# Interface substitutions in a minibinder against an 8-oxo-dGTP diphosphatase

The target is an 8-oxo-dGTP diphosphatase from Eubacteriales. Its site for this 93-residue minibinder combines a helical surface of aromatic and polar side chains with neighbouring loops.

Target sequence: MLAKNKSGWIVHEYLDVSEGDIGKYKNVTGSYAIIKIKDKYLIGYNNWRDQWEFPAGGIDAGETARQAAFRELFEETHQEVNDLEFKGLFRVTDSHGTEKYQAVYVGKLDELAPYVYSDSDEMTKIRLWDMKEDIGYVDECDVAIAKNVFCKR

Starting binder sequence: MKLSGLLLKPGIVSFVLSASEEELPEVKAIMSSVKERAEKETGKPLAFFAMFMGGEIKVWVRSDSRRGYELLEEALSENFEFVDAKSLMELLR

Predicted structure:
């Protein structure tokens, strides 16, 4: 077990596979788009869950994991990148005990584009975070995922 | 280019164009013009994302003003042929 968050999700293991291997896995259900700006990372505040999270969400019907990563990044943060690099899959268990896989993509920006939100939006703030500063509660599963794809010796 | 679908989610409008990958820069230029006009006229942001996928170009738009969506609809009507899609403003009702 790499992490468990307060919602009961568990991240079990990192699978350093290629993007072409995604089709070999059942239940690839979500994608992360983790964006680095210099030595910091784009993170958003989820107002519905009262926590900080990396950009991520479910893969829609007819969508590839890569397409979902671009879309979720835009939907949640209003940011666009020129490219995303596939970093692998994470085997997870959701709050109902269902095993799933999450695809993880990494991208870069030089600076953030303007972000606009309303009180009714799910994500209401974005910022840059170095994964060290105490900014309040951050989803432990998200942190574990980001650390496994970025923070190696 | 033919516009074949409009979708609404809370806060995001998306639409699909039957188009080739070579047409993506033209779509982005049209959307950049919409963004510029909306932001200049209203002082509120409009953001968009466009991606080529399987013989289609899909575009997602977030406007912080209703006027931004009206300008979007004008641009869509001026630049694309509508096929089996409802008016954006009808969907925003």
């Amino acid at each position: 077990m790499l992490a468990k968050n307060k919602s009961g999700w568990i991240v079990h293991e990192y699978l350093d596979v290629s993007e072409g291997d995604i089709g070999k896995y059942k239940n690839v259900t979500g994608s992360y788009a983790i964006i680095k700006i210099k030595d910091k990372y784009l993170i958003g505040y989820n107002n519905w869950r009262d926590q900080w999270e990396f950009p991520a969400g479910g893969i829609d019907a007819g969508e590839t994991a890569r397409q979902a990563a671009f879309r979720e990044l835009f939907e949640e943060t209003h940011q666009e990148v020129n490219d995303l690099e596939f970093k692998g899959l994470f085997r997870v268990t959701d709050s109902h005990g269902t095993e799933k896989y999450q695809a993880v993509y990494v991208g870069k920006l030089d600076e953030l584009a303007p972000y606009v939100y309303s009180d009714s939006d799910e994500m209401t703030k974005i910022r840059l975070w170095d994964m060290k500063e105490d900014i309040g509660y951050v989803d432990e599963c998200d942190v574990a995922i980001a650390k496994n794809v970025f923070c190696k010796r | 280019m033919k516009l074949s679908g409009l979708l609404l989610k809370p806060g995001i409008v998306s639409f699909v164009l039957s188009a080739s990958e070579e047409e993506l820069p033209e779509v982005k230029a049209i959307m950049s013009s919409v963004k510029e006009r909306a932001e200049k006229e209203t002082g509120k942001p409009l953001a968009f994302f466009a991606m080529f996928m399987g013989g289609e170009i899909k575009v997602w738009v977030r406007s912080d003003s209703r006027r931004g969506y009206e300008l979007l609809e004008e641009a869509l009507s001026e630049n694309f042929e509508f096929v089996d899609a409802k008016s954006l403003m009808e969907l925003l009702r």

All structures and binding effects here are model predictions, and experiments might show something different. Each round alters the running best, initially the starting binder, and substitutions are carried forward only when the variant ranks better.

## Binder strands facing the helical surface

In round 1, F49R in the binder's third strand is predicted to weaken binding. F49 rests against target F70, F74 and E80, whereas the arginine variant has no reliable placement. A charge is probably costly to bury beside the target's aromatic rings.

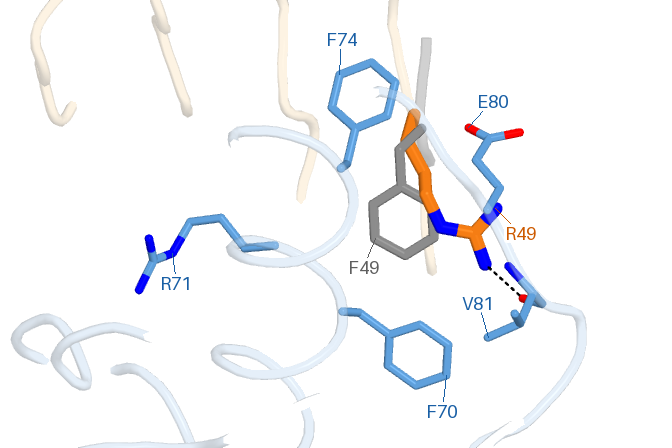
F49R beside target F70, R71, F74, E80 and V81, with the old side chain gray, the new one orange and target residues blue. The close-ups each come from a single predicted structure, whose polar contacts are dashed; only those that persist from model to model count as bonds in the text.

Round 2 combines P45F in a loop with W60D in the fourth strand, and the modelled interface deteriorates. Originally, P45 meets target V116 and W60 lies against target R71 and F74; the variant cannot be positioned with confidence. Losing the broad indole surface may matter, but the two effects are not separated.

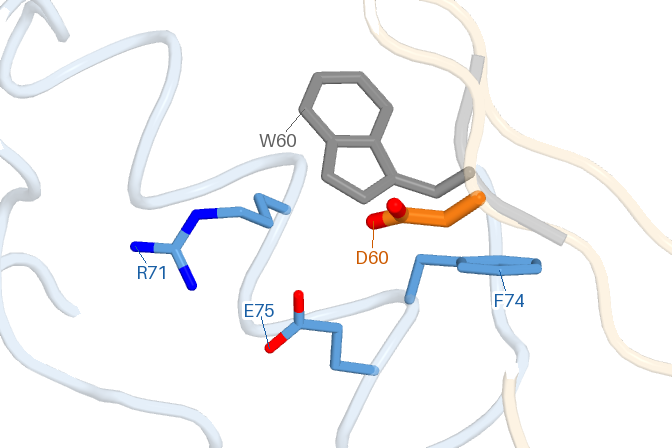
W60D with target R71, F74 and E75.

With F49W in round 3, predicted affinity is lower. No dependable arrangement replaces the phenylalanine's contacts with target F70, F74 and E80. Aromatic character is evidently insufficient, and the larger ring system may crowd this patch.

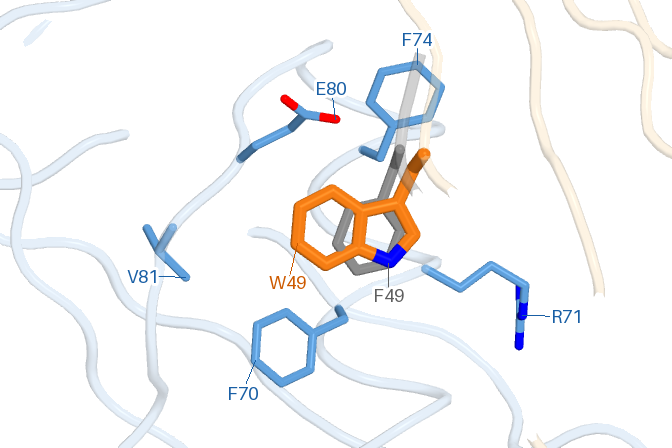
F49W among target F70, R71, F74, E80 and V81.

Round 4 introduces M51H in the third strand and ranks worse. Methionine touches target Q67, while the histidine variant's position is uncertain. A rigid, polar ring may follow this surface less well than a flexible chain.

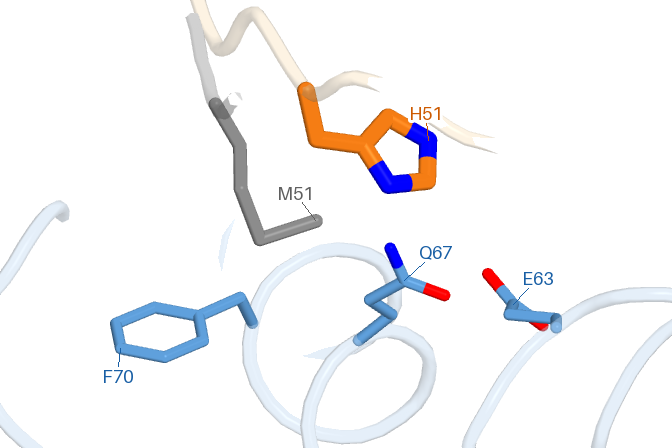
M51H near target E63, Q67 and F70.

Round 5 pairs I12W in the second strand with F48W in the third, and the modelled interaction gets weaker. I12 sits against target F74 and E75, while F48 only grazes target F74 and E80. The variant has no clear binding geometry, possibly because of added bulk at either position.

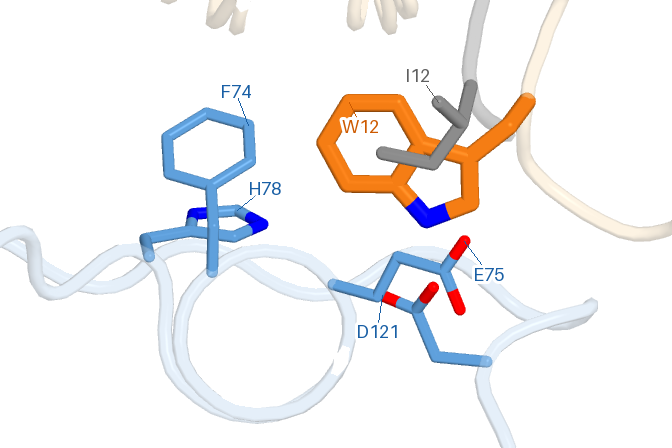
I12W alongside target F74, E75, H78 and D121.

In round 6, K9Y in the first strand lowers predicted affinity. Lysine forms a salt bridge with target E75 but also lies near the like-charged target R71. Neutral tyrosine removes both attraction and repulsion, and without a trustworthy placement the contacts do not explain the result.

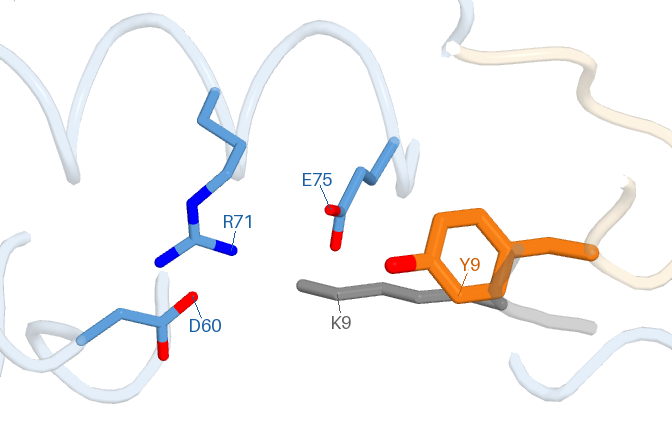
K9Y with target D60, R71 and E75.

M51L, in round 7, is predicted to weaken binding. The methionine contact with target Q67 gives way to an unresolved interface. Leucine is also hydrophobic, so methionine's reach or flexibility may be what counts.

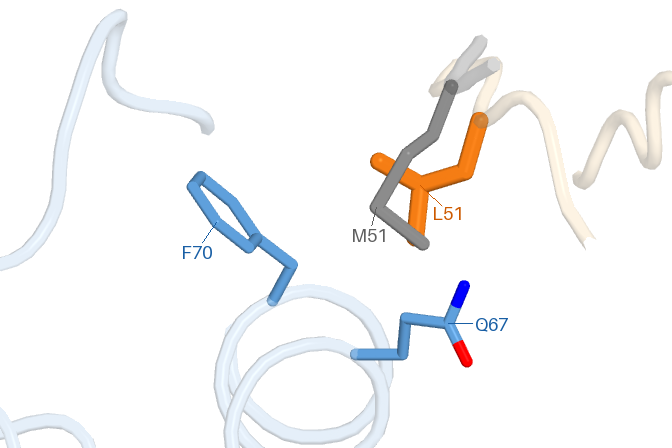
M51L beside target Q67 and F70.

Round 8 makes W60F, and the modelled interface deteriorates. Tryptophan spans target R71 and F74, but the phenylalanine variant finds no convincing fit. Its smaller ring plausibly covers too little of the arginine and its aromatic neighbour.

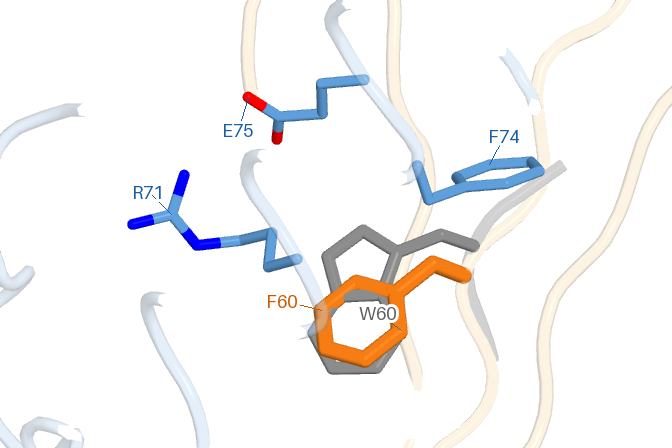
W60F near target R71, F74 and E75.

F49G ranks worse in round 9. Glycine removes the side chain that meets target F70, F74 and E80, and the binder's placement becomes uncertain. It probably leaves a gap and may also loosen the strand.

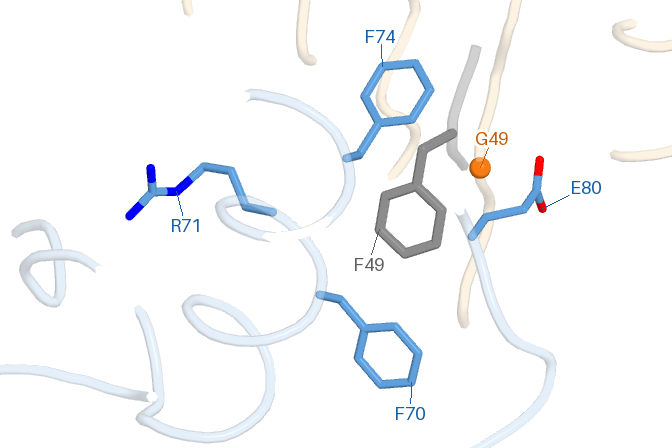
F49G with target F70, R71, F74 and E80.

Round 10 combines the loop substitution L3I with W60F, and predicted affinity is lower. L3 has no persistent target contact, whereas W60 meets target R71 and F74. As with W60F alone, no reliable complex emerges, suggesting that L3I cannot compensate for the smaller ring.

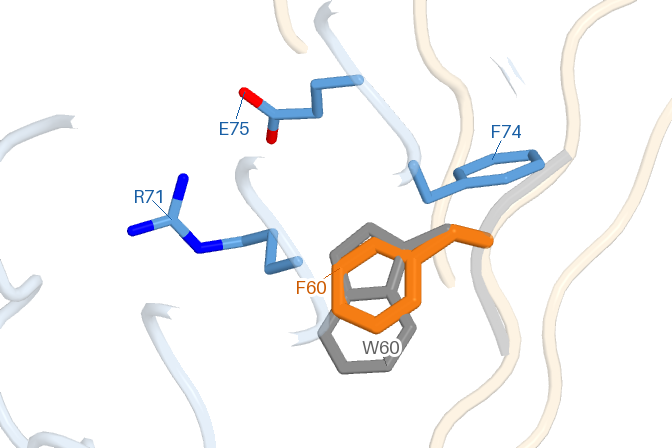
W60F beside target R71, F74 and E75.

With F49D in round 11, the modelled interaction gets weaker. Phenylalanine's packing against target F70, F74 and E80 has no well-defined counterpart in the variant. Aspartate offers little nonpolar surface and may be repelled by target E80.

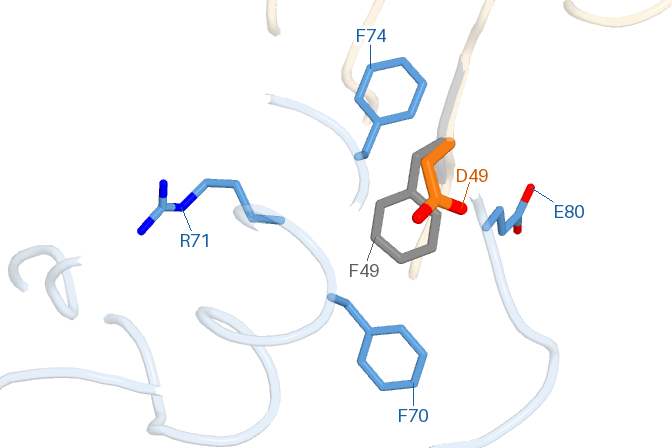
F49D, laid onto the earlier design's pose, with target F70, R71, F74 and E80.

## The aromatic patch and its bordering loops

Round 12 joins M51V with R62L in the fourth strand and ranks worse. M51 touches target Q67, while R62 lies against target H78 and forms a salt bridge with target D121. The variant cannot be placed reliably; shorter reach at 51, lost charge at 62, or both could be responsible. The starting binder remains the running best.

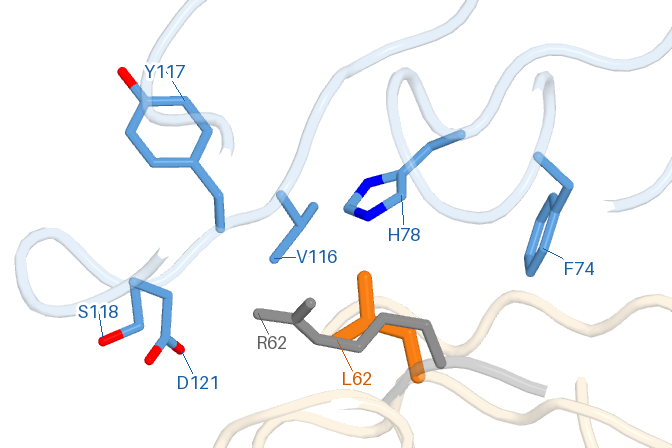
R62L among target F74, H78, V116, Y117, S118 and D121.

In round 13, F49L is predicted to strengthen binding greatly and becomes the running best. Leucine keeps the contacts with target F70, F74 and E80, and binder R62 gains a hydrogen bond to target H78. Since arginine, aspartate, glycine and tryptophan all rank worse than phenylalanine, the position appears to suit a medium-sized hydrophobic side chain. Leucine may fit between the target's rings more easily, letting nearby residues settle.

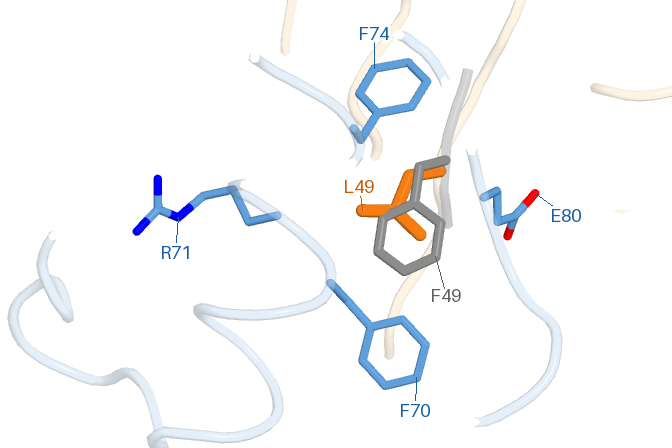
F49L with target F70, R71, F74 and E80.

## The target loop from V116 to D121

Round 14 adds the loop substitutions P10N and D64N, and the modelled interface improves markedly, so both join F49L in the running best. P10 rests against target S120, which N10 only brushes. N64 retains aspartate's contact with target V116 and adds a hydrogen bond to its backbone. An amide can donate hydrogen bonds where a carboxylate cannot, which may help, although neither substitution is tested alone.

Elsewhere, binder R62 gains contact with target F74 and a hydrogen bond to target S118, and binder P45 regains its starting contact with target V116. Binder K9 loses both its salt bridge with target E75 and its proximity to target R71.

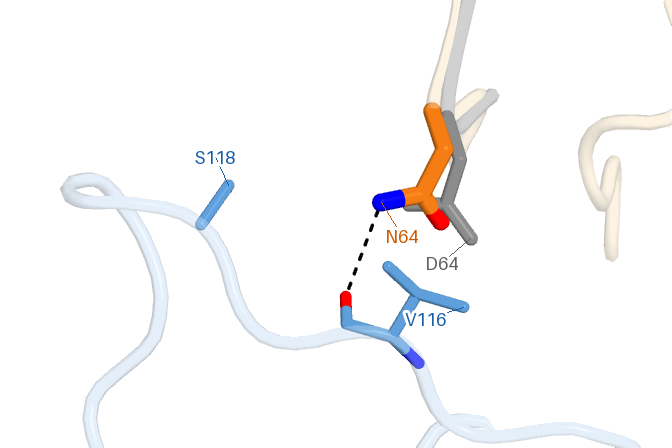
D64N beside target V116 and S118.

With R62K in round 15, predicted affinity is higher, and the substitution is kept. Lysine preserves the packing against target H78, the hydrogen bond to S118 and the salt bridge with D121. It gives up arginine's contact with target F74 and hydrogen bond to H78, while binder I12 loses contact with target E75. These losses do not explain the gain, though the slimmer charged group may be easier to accommodate.

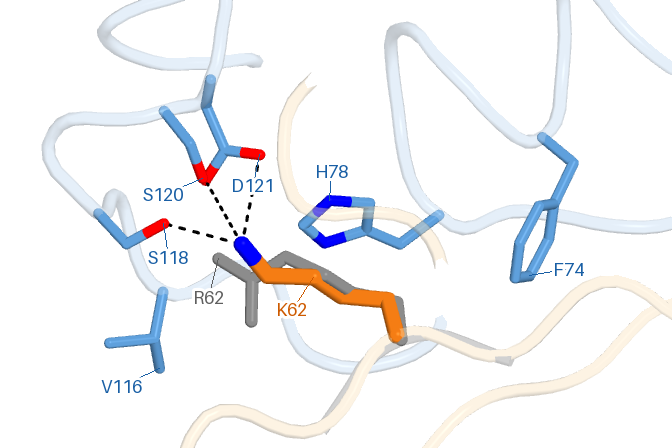
R62K among target F74, H78, V116, S118, S120 and D121.

## The whole interface

The best design overall carries P10N, F49L, R62K and D64N. It ranks far better than the start, and its interface is predicted with confidence.

Final binder sequence: MKLSGLLLKNGIVSFVLSASEEELPEVKAIMSSVKERAEKETGKPLAFLAMFMGGEIKVWVKSNSRRGYELLEEALSENFEFVDAKSLMELLR

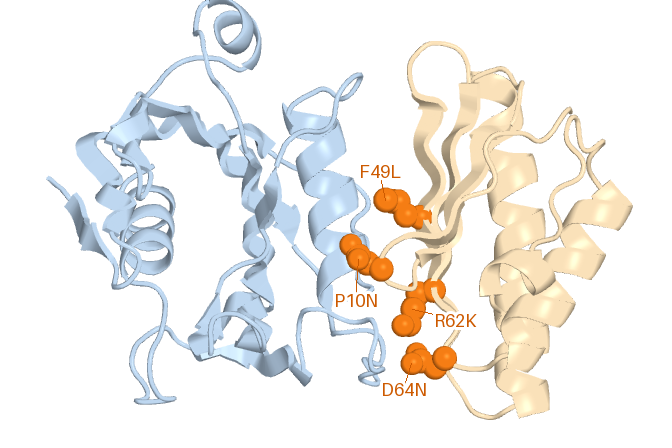
The final complex, with the target pale blue, the binder pale orange and side chains that differ from the start as orange spheres.

The predictions favor a hydrophobic binder face centred on target F74, which binder I12, A47, L49 and W60 surround. Position 49, which also meets target F70, does best with leucine among the residues tried. Position 60 favors tryptophan, broad enough to cover target R71 as well. Flexible methionine is preferred at 51, against target Q67 and F70, and binder M53 extends this face over target E63 and Q67.

Along the target's loops, the predictions favor more polar partners. Lysine at binder position 62 engages target S118 and D121. Asparagine at 64, assessed only together with P10N, hydrogen-bonds to the backbone of target V116, a residue that binder P45 also touches.

The predictions argue against charge, glycine or extra bulk at 49, histidine or leucine at 51, a smaller ring at 60 and tyrosine at 9. They also disfavor the paired tryptophans at 12 and 48, and shortening 51 while removing the charge at 62.